# Substitutions in a minibinder against PcaG

The target was PcaG from the Mycobacterium simiae complex: MAELPCTPGQTVGPFLHLGLPCTGEPADGPDAVRLHGTVYDGDGAPIPDALVELWQAEARWGRAATDTDGHYRFTTVVPGNPPFFAITVFARGLLDRLFTRAYLPGVDPDADPVLGTVDADRRPTMLCVAEGRADYRFDIRLQGPRETVFLAYRGAGG

The starting binder had 63 residues: MSKYELIFKLAQAFAKALREKGYSDEKIIDLVQKYIQILTDIFFPDNPPDEAGRPDFVVVEVN

Predicted structure:
Amino acid sequence: MAELPCTPGQTVGPFLHLGLPCTGEPADGPDAVRLHGTVYDGDGAPIPDALVELWQAEARWGRAATDTDGHYRFTTVVPGNPPFFAITVFARGLLDRLFTRAYLPGVDPDADPVLGTVDADRRPTMLCVAEGRADYRFDIRLQGPRETVFLAYRGAGG
Amino acid sequence: MSKYELIFKLAQAFAKALREKGYSDEKIIDLVQKYIQILTDIFFPDNPPDEAGRPDFVVVEVN
């Protein structure tokens, strides 16, 4: 099985590599990392069947759907520069796609032109949590007082 | 193929073209996100803006 498209929504027993290949380069060597998390609605309930898309350095990208517990996951590599995973999310009940970034936890916010503009008490919504050497958690909260900070790129229709 | 899948594929092709032209990774990411927003508006013209009603919304300026 040499080619695995970035196909959302696949739930399989050996799901780690089969469900979420990123780019044309497999992320299965010693540099492989997991990015995972839960998508929550405004009441803190997990959202199944949300579509999460990933873009990062070295022209890597991927798509994953959340499972019945609202969990998504990617197998990829640590982004070098810029030091974040660019994330889009689309879910039932939204009419639009939302954009955010999952920054690496060691990033200097003053060195980043976007994160540096975010109020300090809101910055944690845009940071991964390291869960070991090769594992990052990034939860996405679509609404509410703890909602993730979302972005618009200038020139988008709205 | 769905409109969402088409947007994703167009964005991939755009990212590849930008990389071939020697754009930096930071620039490629920002341009691709902007392109996805533009394509979304084209394919879903009646959708409300993503940022509507959000207290902490942030604009990323892409030059």

The site was a stretch of β-sheet and its adjoining loops. The binder's first helix laid Phe8 against target Trp55 and Trp61, while its second crossed target Phe99 and Tyr153. A loop then led to a short strand, where Val58 and Val60 paired with the target backbone from Phe150 to Arg154. All structures and binding effects here were model predictions, and experiments might show otherwise.

## A15R, E26L and F57R

The A15R, E26L, F57R mutant was predicted to gain affinity. In the first helix, Ala15 had only grazed target Trp55 and Trp61, whereas arginine lay against both and reached Ala59. In the second, Leu26 kept the glutamate's contact with target Pro82 and added Phe84. Loop residue 57 moved from target Leu151 to Phe150. Arginine suits aromatic faces and leucine suits nonpolar patches, so either may have helped. All three substitutions entered the baseline, the best design so far.

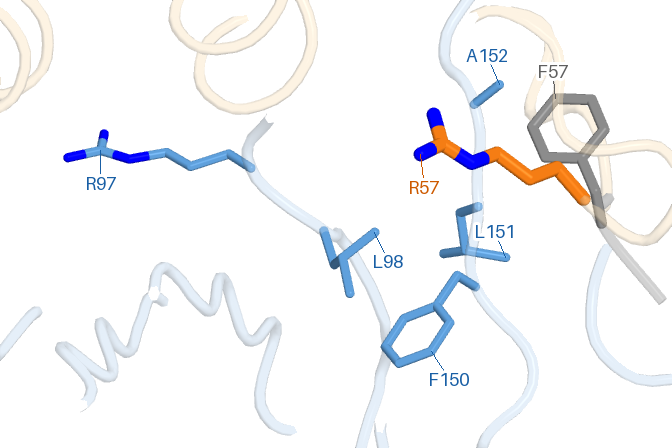
F57R near target Phe150 and Leu151, with the old side chain gray, the new one orange and target residues blue. The close-ups each come from a single predicted structure, whose polar contacts are dashed; the description keeps to bonds found in a majority of the models.

## Y4L and Q12K

With Y4L and Q12K introduced, the computed verdict was essentially no change. Leu4 met target Phe90 as tyrosine had, and Lys12 kept target Trp61 while adding Trp55. These first-helix positions apparently tolerated other side chains that preserved the packing. The baseline stood.

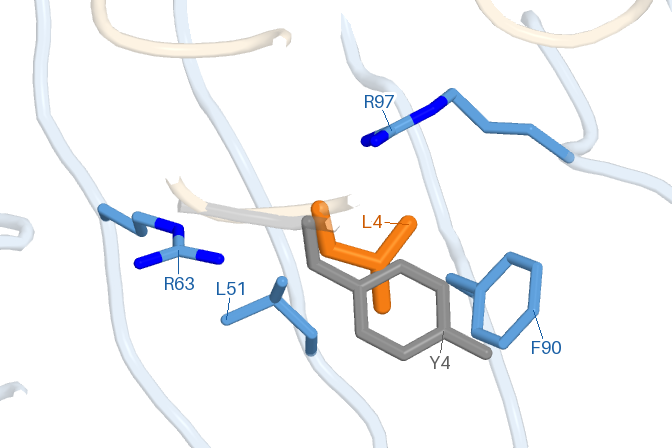
Y4L beside target Leu51, Arg63 and Phe90.

## K9A, R19Q and R54L

Applied together, K9A, R19Q and R54L were predicted to be neutral, and they were not kept. Position 9 had no lasting contact either way, and Gln19 rested on target Ala59 as arginine had. Loop residue Arg54 only brushed target Leu98 and Glu147 in this baseline, so losing that touch with leucine probably cost little.

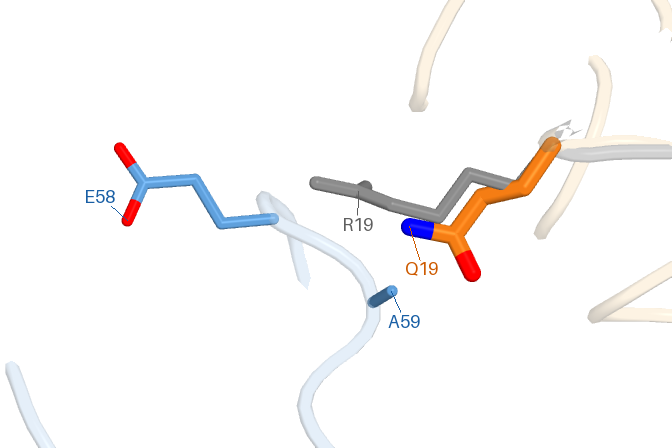
R19Q next to target Glu58 and Ala59.

## I7Y and V62Q

Compared with the baseline, the I7Y, V62Q mutant showed a loss of predicted affinity. Ile7 had skimmed target Arg97, while Tyr7 met Phe90 and hydrogen-bonded to Glu53 and Arg63. Near the binder's end, however, Gln62 gave up valine's packing against target Tyr153 and its backbone bond to Arg154. A loosened tail may have outweighed the new bonds, and both substitutions were dropped.

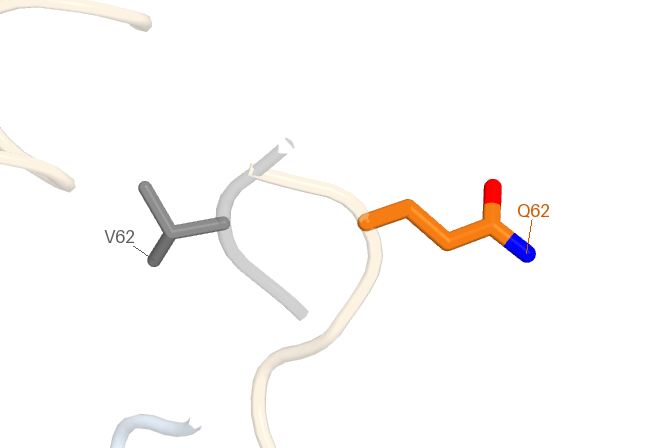
V62Q, with the old binder laid onto the new pose and no target residue close enough to draw.

## I29M, Q37E and R54D

The modelled effect of I29M, Q37E and R54D was strongly detrimental. Met29 traded target Pro82 and Phe84 for Trp55 and Ala86, while Glu37 kept glutamine's contacts and added target Arg154. Asp54 put a negative charge near target Glu147, and the pose shifted. Repulsion or repacking of the second helix could have been responsible; none of the three was retained.

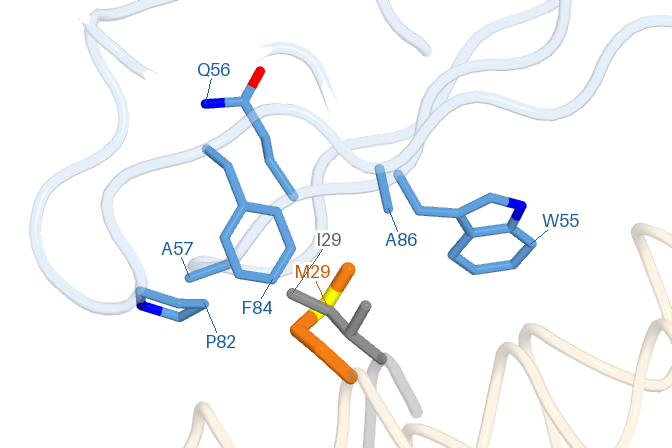
I29M among target Trp55, Gln56, Pro82, Phe84 and Ala86.

## E5F, T40E and D41H

The E5F, T40E, D41H mutant was expected to lose affinity and was set aside. Phe5 forfeited the salt bridge to target Arg63. Thr40 had made only glancing contact, whereas Glu40 paired with target Arg97 but also approached the acidic Asp96. His41 removed a similar repulsion from that aspartate, so the charge conflict seemed merely to move along the helix.

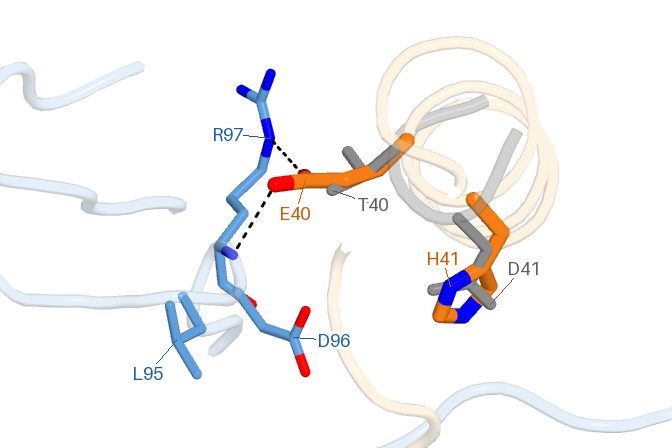
T40E and D41H by target Leu95, Asp96 and Arg97.

## I36Y, T40R and D56F

With I36Y, T40R and D56F introduced, the predicted verdict was severe impairment. Tyr36 bonded to target Glu53 but abandoned isoleucine's contact with Trp55, which binder Ala11 also lost. Arg40 settled against target Asp96, and Phe56 replaced an unfavorable charge near target Glu147 with packing there and on Arg122. These gains perhaps could not repay the disturbance around the tryptophan, and the baseline remained.

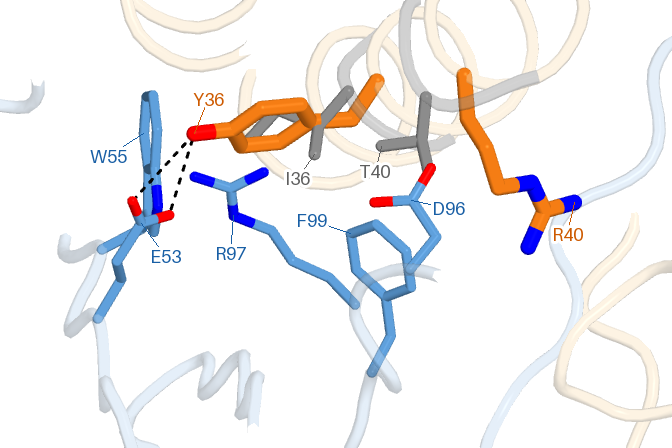
I36Y and T40R with target Glu53, Trp55, Asp96, Arg97 and Phe99.

## Q33N and D56E

In this binder, Q33N and D56E were predicted to be very damaging, and neither was kept. Asn33 still met target Phe99 and Tyr153, even bonding to the latter, and Glu56 left the vicinity of target Glu147. Yet the pose moved, and binder Asp25 lost its bond to the target Glu58 backbone. The shorter amide may have required the helix to sit differently.

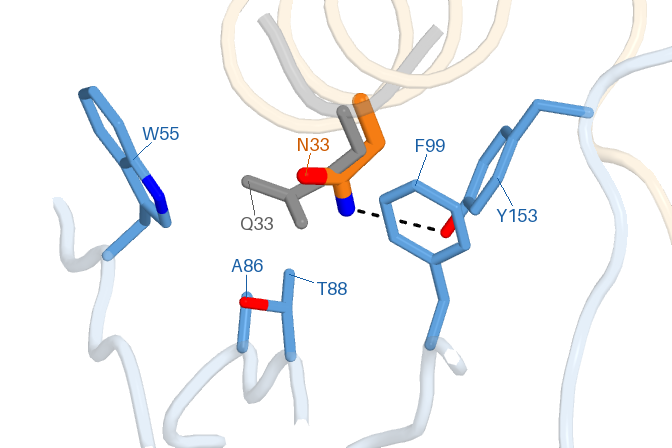
Q33N among target Ala86, Thr88, Phe99 and Tyr153.

## E5D and R19G

Against the baseline, the binder carrying E5D and R19G showed a gain in computed affinity. Asp5 preserved the salt bridge to target Arg63, while Gly19 let go of target Ala59. Binder Tyr4 gained a backbone hydrogen bond with target Arg63, Phe8 met target Gly62, and Gln33 bonded to target Thr88. The shorter acid possibly drew the first helix closer, though its effect could not be separated from the glycine's. Both were carried forward.

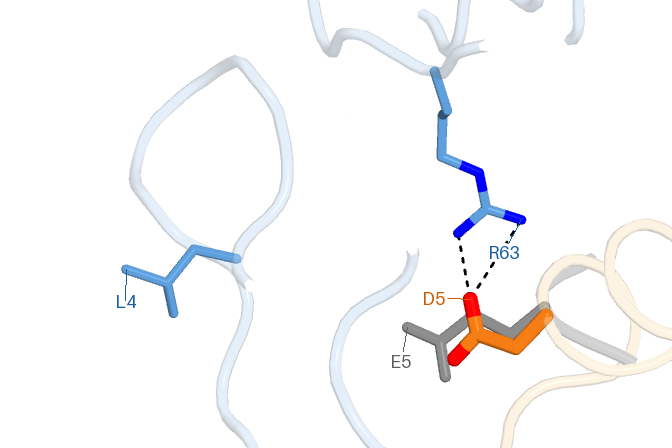
E5D beside target Leu4 and Arg63.

## R57V and V60I

The predicted effect of R57V and V60I was favorable. Val57 kept target Leu151 and released Phe150. In the strand, Ile60 retained valine's backbone pairing and its contacts with target Val114, Leu151 and Tyr153, perhaps filling that hydrophobic patch more fully. Binder Gln33 also gained a bond to the target Ile87 backbone. This mutant became the baseline.

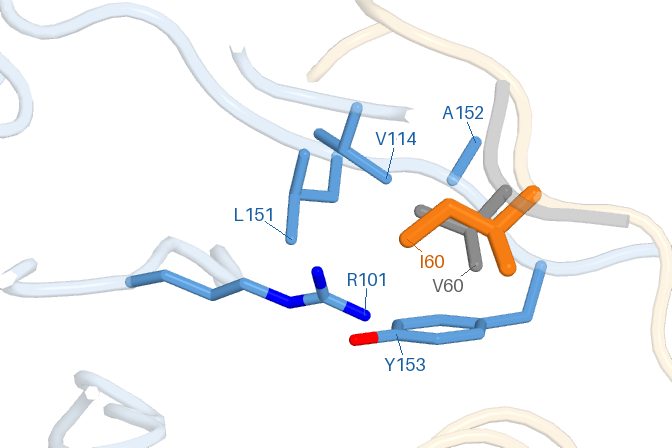
V60I against target Val114, Leu151 and Tyr153.

## F44H and V58M

The F44H, V58M mutant was predicted to lose affinity and was discarded. His44 lost a faint loop contact with target Asp96. Met58 kept valine's strand pairing and packing and also reached target Thr117. These local changes did not explain the result, although binder Asn47 did lose its bond to the target Leu95 backbone.

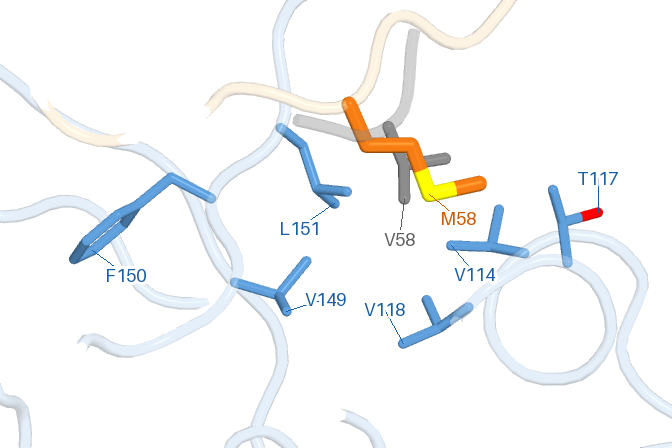
V58M near target Val114, Thr117, Phe150 and Leu151.

## D41E and E61I

Once D41E and E61I were introduced, the modelled verdict was a large impairment. Glu41 escaped the repulsion from target Asp96, but Ile61 lost the salt bridge to target Arg154. It instead took up the packing and backbone bonds that Ile60 had made in the baseline, suggesting that the strand had slipped by one residue. Neither substitution was kept.

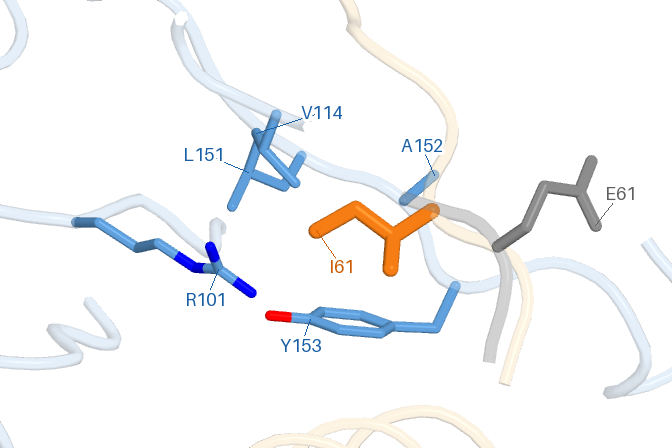
E61I with target Val114, Leu151 and Tyr153, the old binder laid onto the new pose.

## A11I and D25M

Applied to the baseline, A11I and D25M were predicted to be highly detrimental and were dropped. Ala11 had sat against target Trp55, and Asp25 had touched target Ala57 and bonded to the Glu58 backbone. The mutant could not be placed reliably, so crowding by isoleucine and loss of that bond were only plausible explanations.

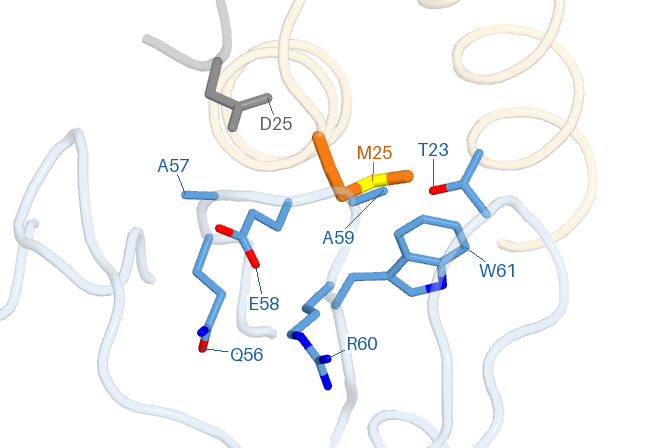
D25M near target Ala57 and Glu58, the mutant laid onto the earlier design's pose.

## D5I, R15S and D50K

Relative to the baseline, the D5I, R15S, D50K mutant showed lower predicted affinity. Ile5 could not form the salt bridge to target Arg63, and Ser15 scarcely reached target Trp55 and Ala59, where arginine had packed. Asp50 had hydrogen-bonded to the target backbone from Leu95 to Arg97, whereas lysine merely leaned on Asp96 and Leu98. That loop probably favored an acceptor, but any of these losses could have mattered. The baseline stood.

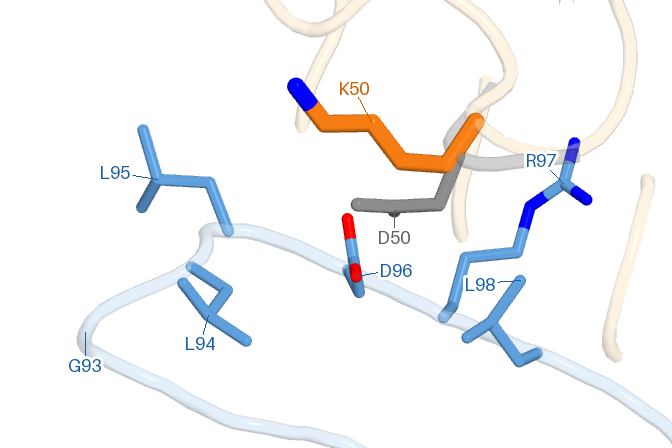
D50K beside the target segment from Gly93 to Leu98.

## A11N and R54Y

The computed effect of A11N and R54Y was strongly detrimental, and both were discarded. Asn11 still touched target Trp55, but brought a larger, polar group to the ring. Tyr54 preserved the packing while losing the salt bridge to target Glu147 and the bond to the Leu142 backbone, which arginine made in this baseline. Since Leu54 had been tolerated earlier, position 11 was a reasonable suspect, though the backgrounds differed.

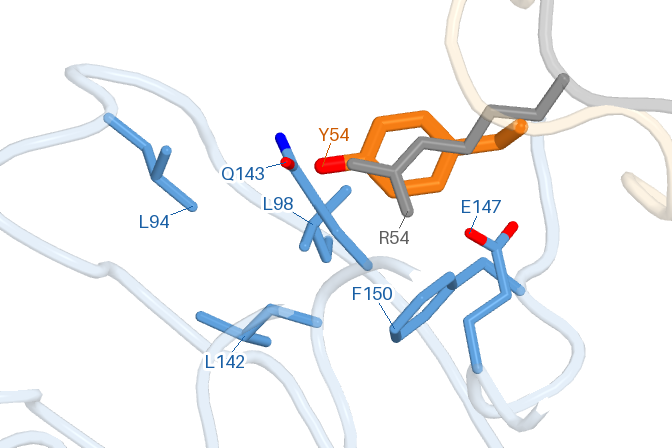
R54Y among target Leu98, Leu142, Glu147 and Phe150.

## R15E, Q33K and V57M

The R15E, Q33K, V57M mutant was expected to lose a great deal of affinity and was not kept. No trustworthy pose emerged to show why. Glu15 reversed the charge beside target Trp55, Lys33 put a cation where glutamine had bonded to target Ile87 and Thr88, and Met57 replaced a compact contact with target Leu151.

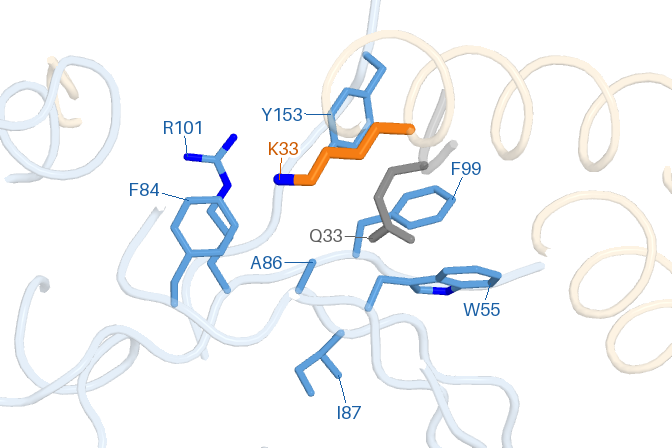
Q33K near target Ala86, Ile87, Phe99 and Tyr153, the mutant laid onto the earlier design's pose.

## What PcaG wanted from a binder

The best design combined E5D, A15R, R19G, E26L, F57V and V60I, and was predicted to bind far better than the start.

Its sequence was: MSKYDLIFKLAQAFRKALGEKGYSDLKIIDLVQKYIQILTDIFFPDNPPDEAGRPDVVVIEVN

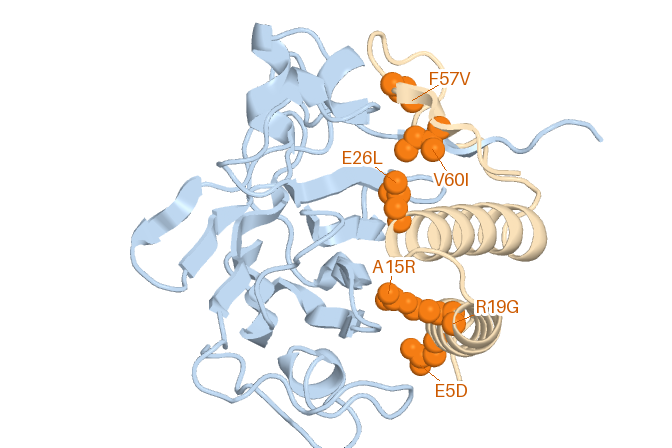
The final complex, with the target pale blue, the binder pale orange and side chains that differ from the start as orange spheres.

Because substitutions always came in groups, preferences at single positions remained inferences. The predictions favored covering target Trp55 with aromatic Phe8, small Ala11, long, cationic Arg15 and aliphatic Ile36. They also favored an acid at binder position 5 for target Arg63, leucine at 26 for target Pro82 and Phe84, glutamine at 33 for target Ile87 and Thr88, and aspartate at 50 for the target's loop backbone. In the binder's strand, the preferred pattern was branched hydrophobic residues at 58 and 60, followed by Glu61 facing target Arg154.

Binder positions 4, 9, 12 and 19 accepted the replacements tried. The predictions argued against enlarging Ala11, replacing Gln33, removing the acid at 5 or making 61 hydrophobic. Extra hydrogen bonds alone were a poor guide, since several mutants gained them while losing established contacts and predicted affinity.